The chemical problem at this site is how to cover a hydrophobic helix face whose leucine, isoleucine and valine side chains lie among glutamines and arginines. A binder has to bury the nonpolar surface while leaving those polar groups a partner or access to water. The target is a putative Crp/Fnr family transcriptional regulator from Desulfurivibrio.

Target sequence: MTSTGSAEKAGAGLPVGRPPGAEEATKVLAFLEPAEALRLKALGEVREWKAGEVILDDQRPAPFLAFVLAGRLAVKKLSSFPGRYILLAEFEPGGMIGEGAVVEASRQPAAGTVVAAVDDSRLLVLPRERLQQLLSDEPELAQKLLLRIIQVVRRRLQGAGERLAWIL

The starting design is a helical minibinder of 70 residues: MLSPEEEFEIVKEIFKLGVKFAKQLPSEEGRKELKKLMEEFYNNRDSKSKIGKELEKVLEEFLKELKKNK

This is the structural model for those sequences.
């Protein structure tokens, strides 16, 4: 899914004099060398969501991988009680969502959760199609991105393992 | 942002991609770090679960590819 052809434009009212999200994107991409970070920023785009908007739904494969640049996101799962959601996690700037976008859509496990903006939020978005091109065409950069995803997932699982020590 | 099971499935698929990259001879440092992460997930797996057995198979394939590329 894409917004509109103009959706990648920064929101109105942002400070004049710099591209929206440029400084924030530099911070979240610090795991890369400067030239690599510039390349990844060029492959991606900055998108904004208003508080309450759904960013990733549970009905389809993740259309993109994204890094949170500003704002806060919530991960929710429908509970066994009809119409109720369980808050599973929140993400702050530096967080990552949509990691399933790095696998082919036919292989992505079904998502059981929804990701929504808690506050007005800005994300660096890497569309699935651009990720698949990166995996094919730029293996050294792709390798660094994949290692980062694994490290993020490891930290999530270590947190879950500490609460459920026998699982991890 | 997925359940632990879903995250393990994604990591398994990423490790399979890493085996593919080993065939392309990515950087030696990248291969060492990927190996370390695969071993960490392997050592912390539920060895009786289906996903734990799948992680073992992926690690074995990765080590086999590393021997071929030396």
């Amino acid at each position: 899914m894409t917004s509109t052809g103009s959706a990648e434009k920064a929101g109105a009212g942002l400070p004049v004099g710099r591209p929206p999200g440029a400084e924030e994107a530099t911070k979240v991409l610090a795991f890369l060398e400067p030239a690599e970070a510039l390349r990844l920023k060029a492959l991606g785009e900055v998108r904004e969501w208003k508080a309450g908007e759904v960013i990733l739904d549970d009905q389809r494969p993740a259309p993109f991988l994204a890094f949170v640049l500003a704002g806060r996101l919530a991960v929710k799962k429908l509970s066994s009680f009809p119409g109720r959601y369980i808050l599973l996690a929140e993400f702050e700037p530096g967080g990552m969502i949509g990691e399933g976008a790095v696998v082919e859509a036919s292989r992505q496990p079904a998502a059981g959760t929804v990701v929504a903006a808690v506050d007005d939020s800005r994300l660096l978005v890497l569309p699935r199609e651009r990720l698949q091109q990166l995996l094919s065409d730029e293996p050294e950069l792709a390798q660094k991105l994949l290692l980062r995803i694994i490290q993020v997932v490891r930290r999530r699982l270590q947190g879950a393992g500490e609460r459920l020590a026998w699982i991890l | 942002m997925l359940s632990p099971e879903e995250e393990f499935e994604i990591v398994k698929e990423i490790f399979k991609l890493g085996v593919k990259f080993a065939k392309q001879l990515p950087s030696e440092e990248g291969r060492k770090e990927l190996k370390k992460l695969m071993e960490e997930f392997y050592n912390n797996r539920d060895s009786k679960s289906k996903i734990g057995k799948e992680l073992e198979k992926v690690l074995e394939e990765f080590l086999k590819e590393l021997k071929k590329n030396k």

All structures and effects on binding here are computed estimates, and none has been tested by experiment.

## Step 1: F8A/E40K

Binder F8, in helix 1, rests on target L157, while binder E40, in helix 2, forms a salt bridge with target R154 and a hydrogen bond with Q158. Versus the starting design, F8A/E40K is predicted to bind worse and is dropped. No reliable pose emerges. Losing the ring or placing lysine near arginine could each be responsible.

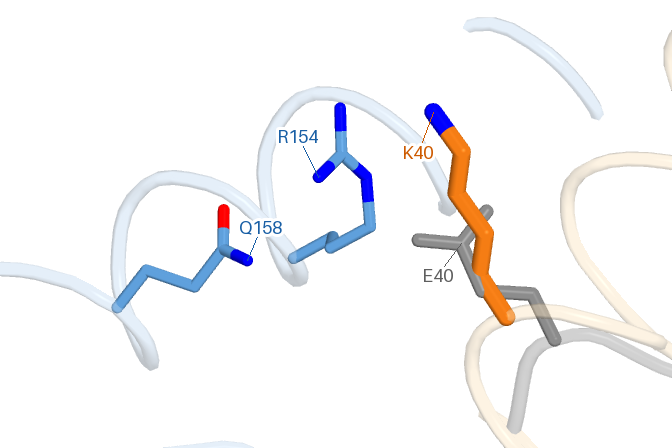
E40K near target R154 and Q158, with the old side chain gray, the new one orange and target residues blue. These views use one predicted model apiece and draw its polar contacts as dashes; some don't hold up in repeat predictions, and the text doesn't count them.

## Step 2: F41Y

Consider F41Y, in helix 2, where the phenylalanine lies against target I150, R154 and L157. Predicted affinity is lowered, so F41 stays. The variant cannot be placed with confidence, but the added hydroxyl may be costly to bury among nonpolar atoms.

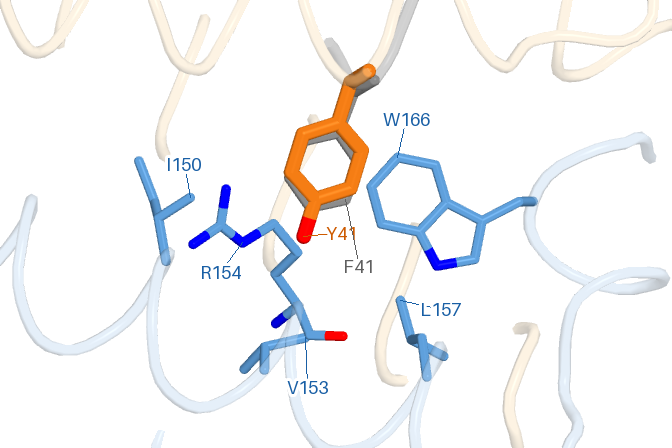
F41Y with target I150, V153, R154, L157 and W166.

## Step 3: G30S

Binder G30, in helix 2, only grazes target Q143 and L147. Introducing G30S is expected to leave binding about the same, and it is not kept. Serine makes fuller contact with Q143, apparently to little effect.

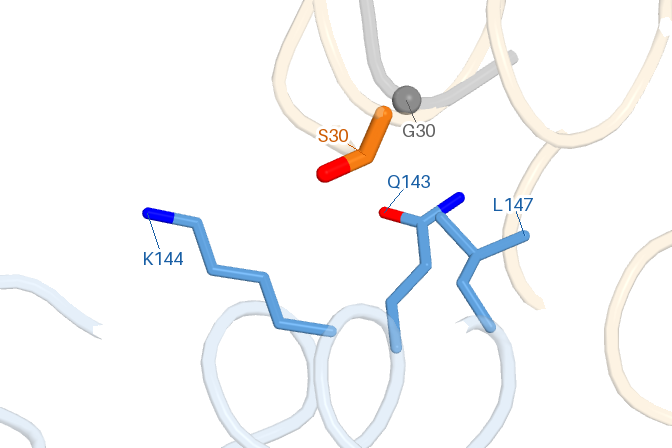
G30S beside target Q143, K144 and L147.

## Step 4: E13S/I14V

In binder helix 1, E13 touches target V103, and I14 sits among target V102, L146, I149 and I150. Modeling suggests that with E13S/I14V the binder loses affinity, so the starting design stands. There is no trustworthy pose to inspect, and neither shortened side chain can be blamed individually.

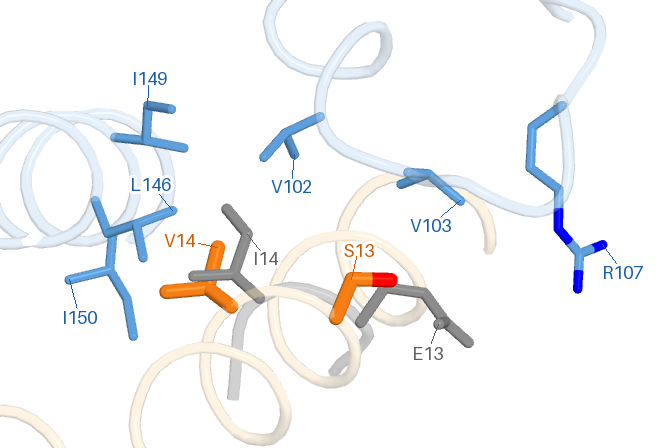
E13S/I14V with target V102, V103, L146, I149 and I150.

## Step 5: L2Y/L17M

Binder L2, in the N-terminal loop, brushes target E99 and T113, and L17, in helix 1, meets target L146. Versus the starting design, L2Y/L17M is predicted to bind better and becomes the best design so far. Y2 lies against target E99, G100 and P109 and hydrogen-bonds to the G100 backbone. M17 keeps the L146 contact, and binder L25 gains one with target Q143. The tyrosine plausibly anchors a loose end, though its share cannot be separated from the methionine's.

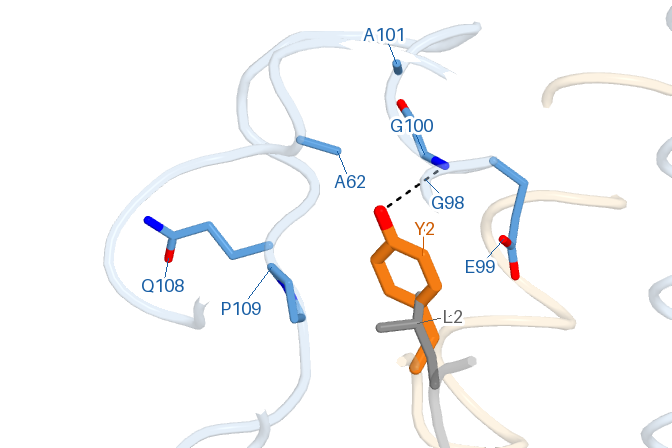
L2Y among target E99, G100, Q108 and P109.

## Step 6: M17F/E33A

Consider M17F/E33A. Binder M17 touches target L146, while E33, in helix 2, contacts target L147 and hydrogen-bonds to Q151. Relative to the best design so far, computed affinity is lowered, and the pair is discarded. F17 reaches target L135 as well as L146, and the binder's N-terminus gains contacts, but A33 retains only L147. The lost hydrogen bond or an awkward fit of the ring may outweigh those gains.

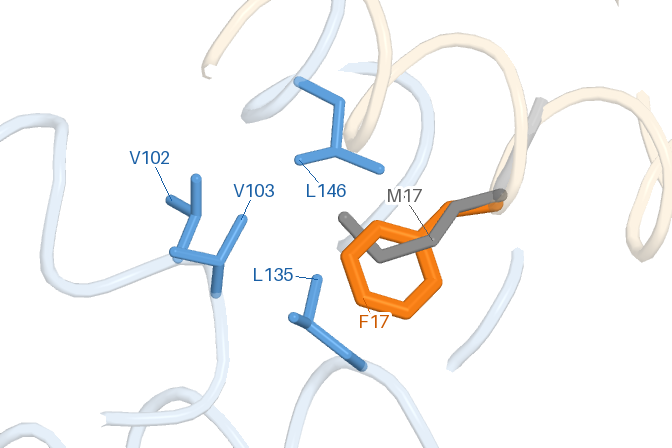
M17F with target V102, V103, L135 and L146.

## Step 7: S27A/L37F

Binder loop residue S27 skims target Q143, and L37, in helix 2, nestles against target I150, Q151 and R154. Introducing S27A/L37F is predicted to lower binding, and neither edit is kept. With no dependable pose, crowding by the ring is only a guess, as is a disturbed loop.

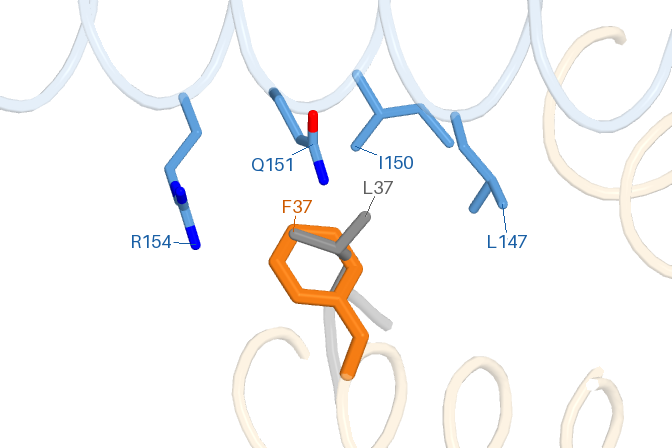
L37F, superimposed on the earlier design's pose, with target L147, I150, Q151 and R154.

## Step 8: E40R

This edit reverses the charge of binder E40, the partner of target R154 and Q158. Modeling suggests that the binder loses affinity, so glutamate stays. The salt bridge and hydrogen bond disappear, and R40 puts a positive charge close to R154. Trading attraction for repulsion is the likely cause, and would fit the lysine in step 1 too.

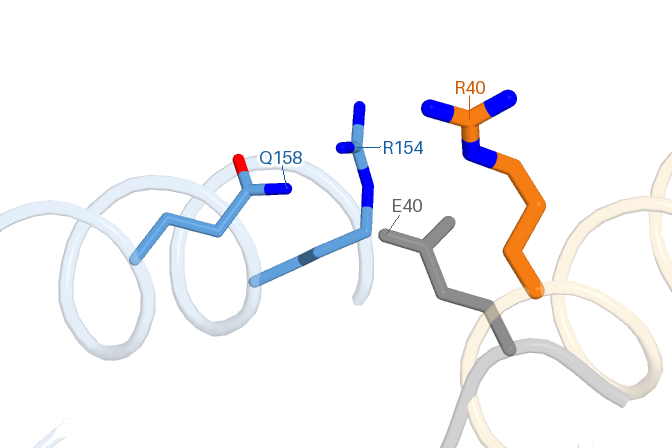
E40R beside target R154 and Q158.

## Step 9: F21I/L25H

Binder F21, in helix 1, covers target P139, A142 and L146, and L25, in the following loop, touches target P139, E140 and Q143. Versus the best design so far, F21I/L25H is predicted to bind better and is carried forward. Both new residues meet P139, and I21 also meets Q143. Elsewhere, binder E6 gains a salt bridge to target R107, while binder I14 loses target V102. The local contacts do not explain the gain; helix 1 may be settling differently.

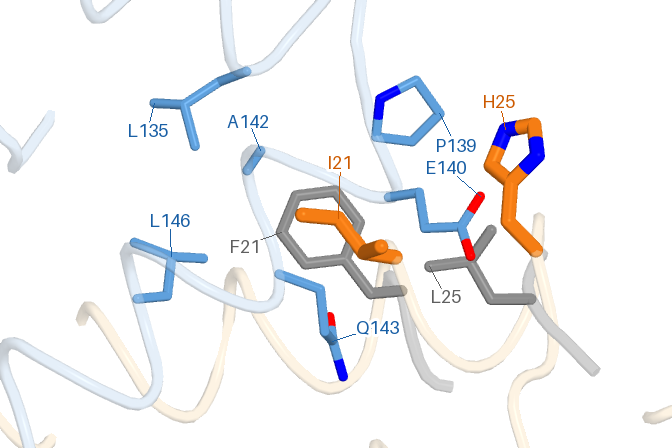
F21I/L25H with target P139, E140, A142, Q143 and L146.

## Step 10: I14V

Consider I14V alone, where the isoleucine now contacts target L146, I149 and I150. Predicted affinity is raised, and valine is adopted. It keeps L146 and I150 but gives up I149, so the contacts offer no clear reason. The loss in step 4 may therefore reflect E13S, or the different surrounding sequence.

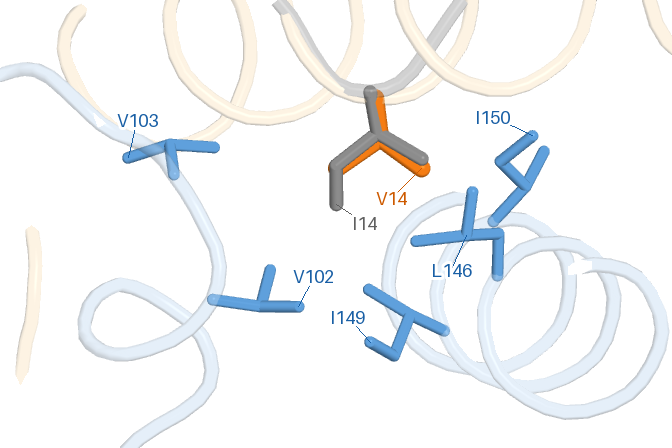
I14V facing target L146, I149 and I150.

## Step 11: E9D/G18A

In binder helix 1, E9 scarcely reaches target R107, and the G18 backbone hydrogen-bonds to target Q143. Introducing E9D/G18A is expected to raise binding, and both edits join the best design so far. D9 takes over the R107 salt bridge from binder E6, while A18 keeps its hydrogen bond and adds contact with target L146. The methyl may fill a gap and steady the helix, and aspartate may position its charge better; either could account for the gain.

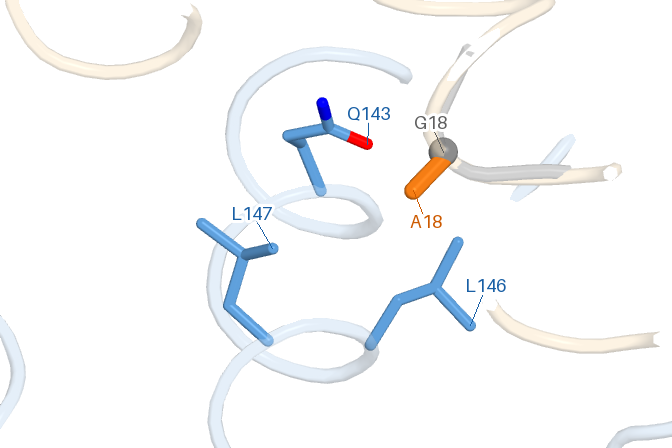
G18A with target Q143, L146 and L147.

## Step 12: E6D/F15W

Also in helix 1, binder E6 lightly touches target Q108 and A110, and F15 leans on target I150. Modeling suggests that E6D/F15W costs affinity, and it is set aside. Both positions keep similar contacts, but binder Y2 leaves target E99 and G100 for V75, V115 and the G98 backbone. That rearrangement may be the cost, although which edit drives it is unclear.

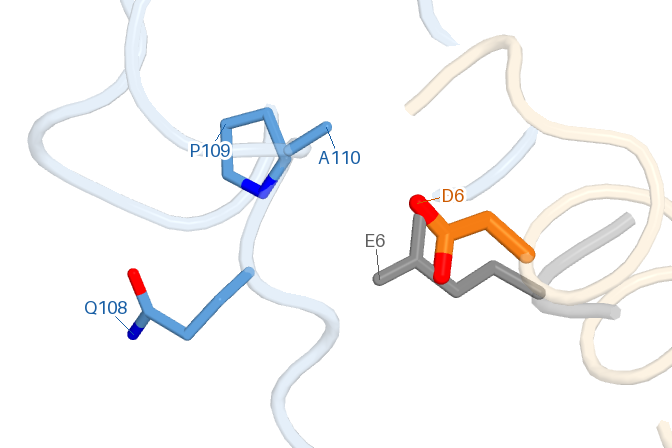
E6D near target Q108, P109 and A110.

## Step 13: P4K/G30L

Binder P4, early in helix 1, contacts target L168, and G30 sits at the fringe of target L147. Versus the best design so far, P4K/G30L is predicted to bind about equally well and is not adopted. K4 retains L168, and L30 spreads over target Q143, K144 and L147. As with serine, extra contact from position 30 seems to add little.

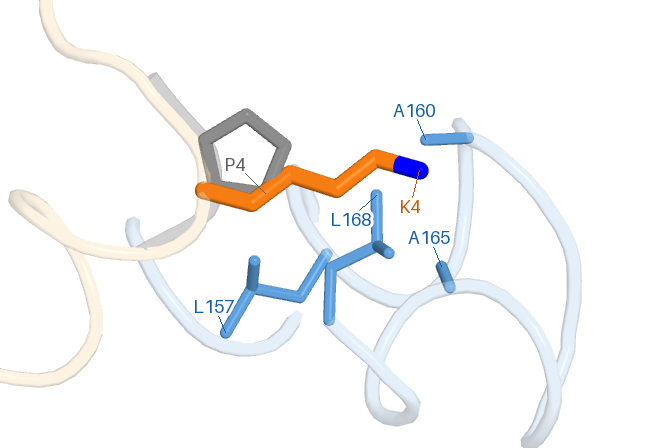
P4K with target L157, A160, A165 and L168.

## Step 14: M1Q/D9W

Consider M1Q/D9W. Binder M1 shares a backbone hydrogen bond with target A110, and D9 pairs with target R107. Computed affinity is essentially unchanged, and the edits are left behind. Q1 now touches target L56 and V115, and W9 target V103 and S106. These gains may offset the lost polar bonds and the contacts shed by binder Y2 and I10.

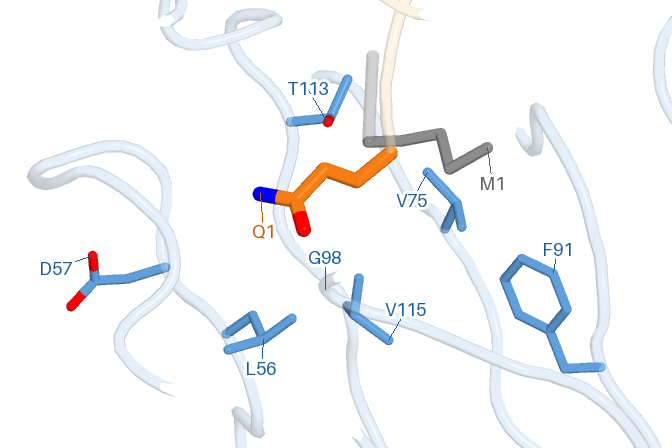
M1Q with target L56, F91, T113 and V115.

## Step 15: I21H/L34F

Binder I21 meets target P139 and Q143, and L34, in helix 2, rests on target L147. Introducing I21H/L34F is predicted to lower binding sharply, and the pair is rejected. H21 hydrogen-bonds to target Q143 and the L135 backbone, and F34 still touches L147. Despite gains along helix 1, binder Y2 and E33 lose their hydrogen bonds to target G100 and Q151. Partly burying histidine, or a ring that displaces helix 2, could be responsible.

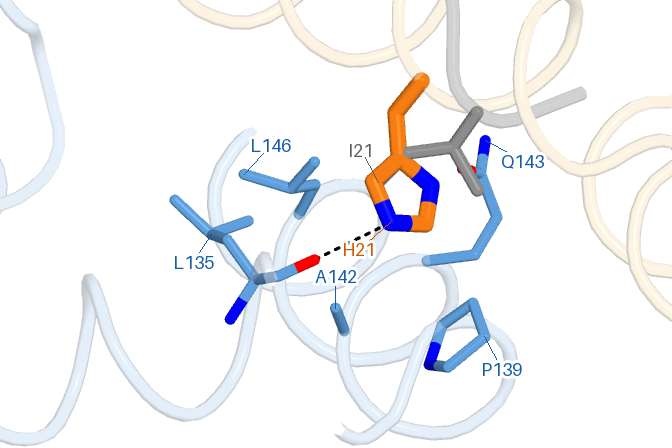
I21H with target L135, P139 and Q143.

## Step 16: L34V/I51V

Binder L34 contacts target L147, and I51, in helix 3, contacts target L168. Modeling suggests that with L34V/I51V the binder loses a great deal of affinity, so neither edit is kept. V34 touches target Q143 and L147, V51 has no consistent partner on the target, and binder E33 again loses its bond to target Q151. Both replacements of L34 accompany that loss, hinting that leucine helps seat helix 2, though neither is tested alone.

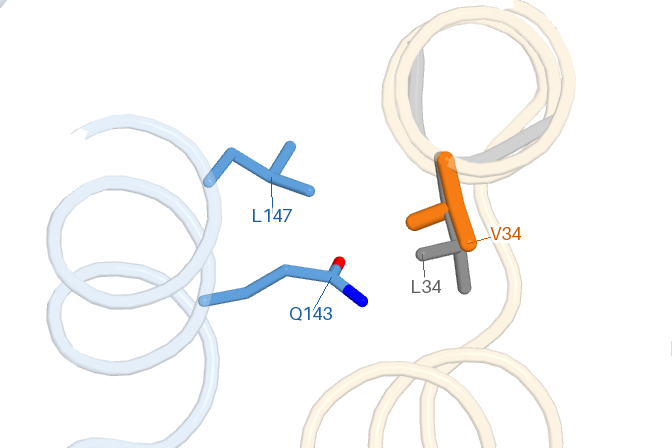
L34V beside target Q143 and L147.

## Step 17: E6Q

Binder E6 makes only glancing contact with target Q108 and A110. Versus the best design so far, E6Q is predicted to bind about as well and is not retained. Glutamine hydrogen-bonds to the Q108 backbone, perhaps merely replacing a bond to water.

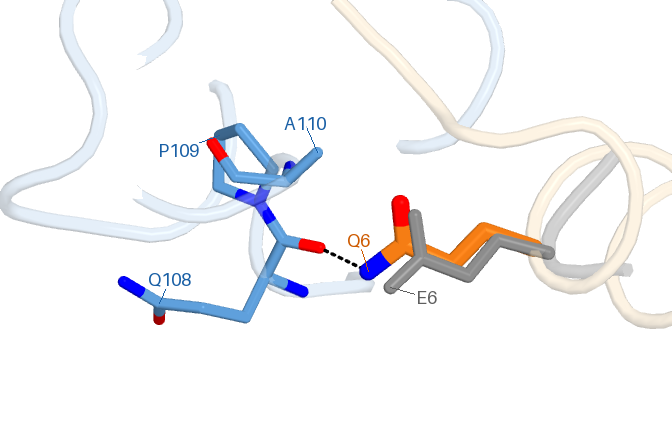
E6Q near target Q108, P109 and A110.

## Step 18: V14I/N44E

Consider V14I/N44E. Binder V14 touches target L146 and I150, and N44, in helix 2, lies against target W166. Predicted affinity is neither clearly raised nor lowered, and the pair is not taken up. I14 adds target V102 and I149, and E44 bonds with target R154 and Q158, but binder E33 loses its hydrogen bond to target Q151. Given step 10, a cost from isoleucine may cancel a benefit from glutamate.

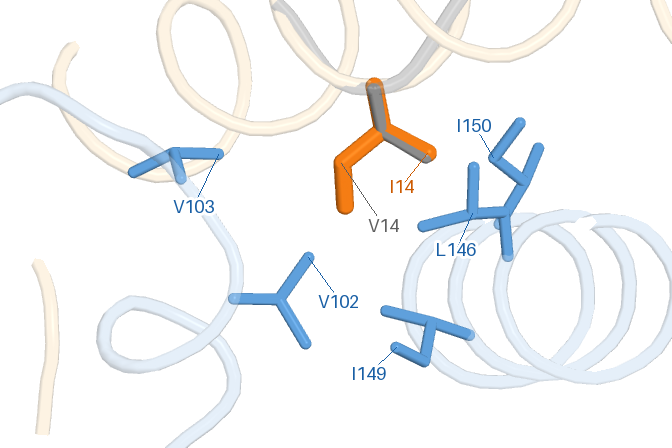
V14I with target V102, L146, I149 and I150.

## What the target asks of a binder

The best design overall comes from step 11. It carries L2Y/E9D/I14V/L17M/G18A/F21I/L25H, has a confidently modeled interface, and is predicted to bind far better than the start.

Final sequence: MYSPEEEFDIVKEVFKMAVKIAKQHPSEEGRKELKKLMEEFYNNRDSKSKIGKELEKVLEEFLKELKKNK

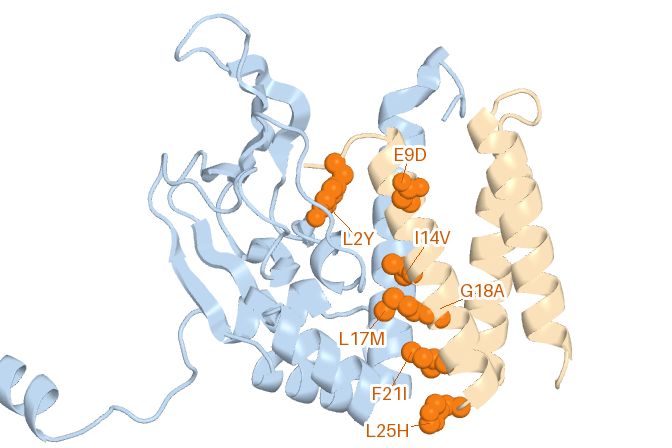
The final complex, with the target pale blue, the binder pale orange and side chains that differ from the start as orange spheres.

The predictions favor modestly sized nonpolar side chains along the target helix from P139 to V153: binder V11, V14, M17, A18 and I21 from helix 1, and L34 and L37 from helix 2. Binder F15 and F41 supply unsubstituted rings against target I150. At the edges, binder Y2 offers a ring and a hydrogen bond to target G100, and binder I51 reaches target L168. Among the retained edits, only I14V shows its benefit in isolation.

Around this core, the predictions favor acidic binder residues: most clearly E40 opposite target R154, along with E33 at target Q151 and the more replaceable D9 at target R107. They disfavor a positive charge at binder position 40 and tyrosine at 41. On the weaker evidence of paired edits, they also disfavor added aromatic bulk at 15, 17 or 37, histidine at 21, and phenylalanine or valine at 34. Extra contacts from binder positions 6 and 30 bring no predicted gain, so fit within the core appears to matter more than added contact at the rim.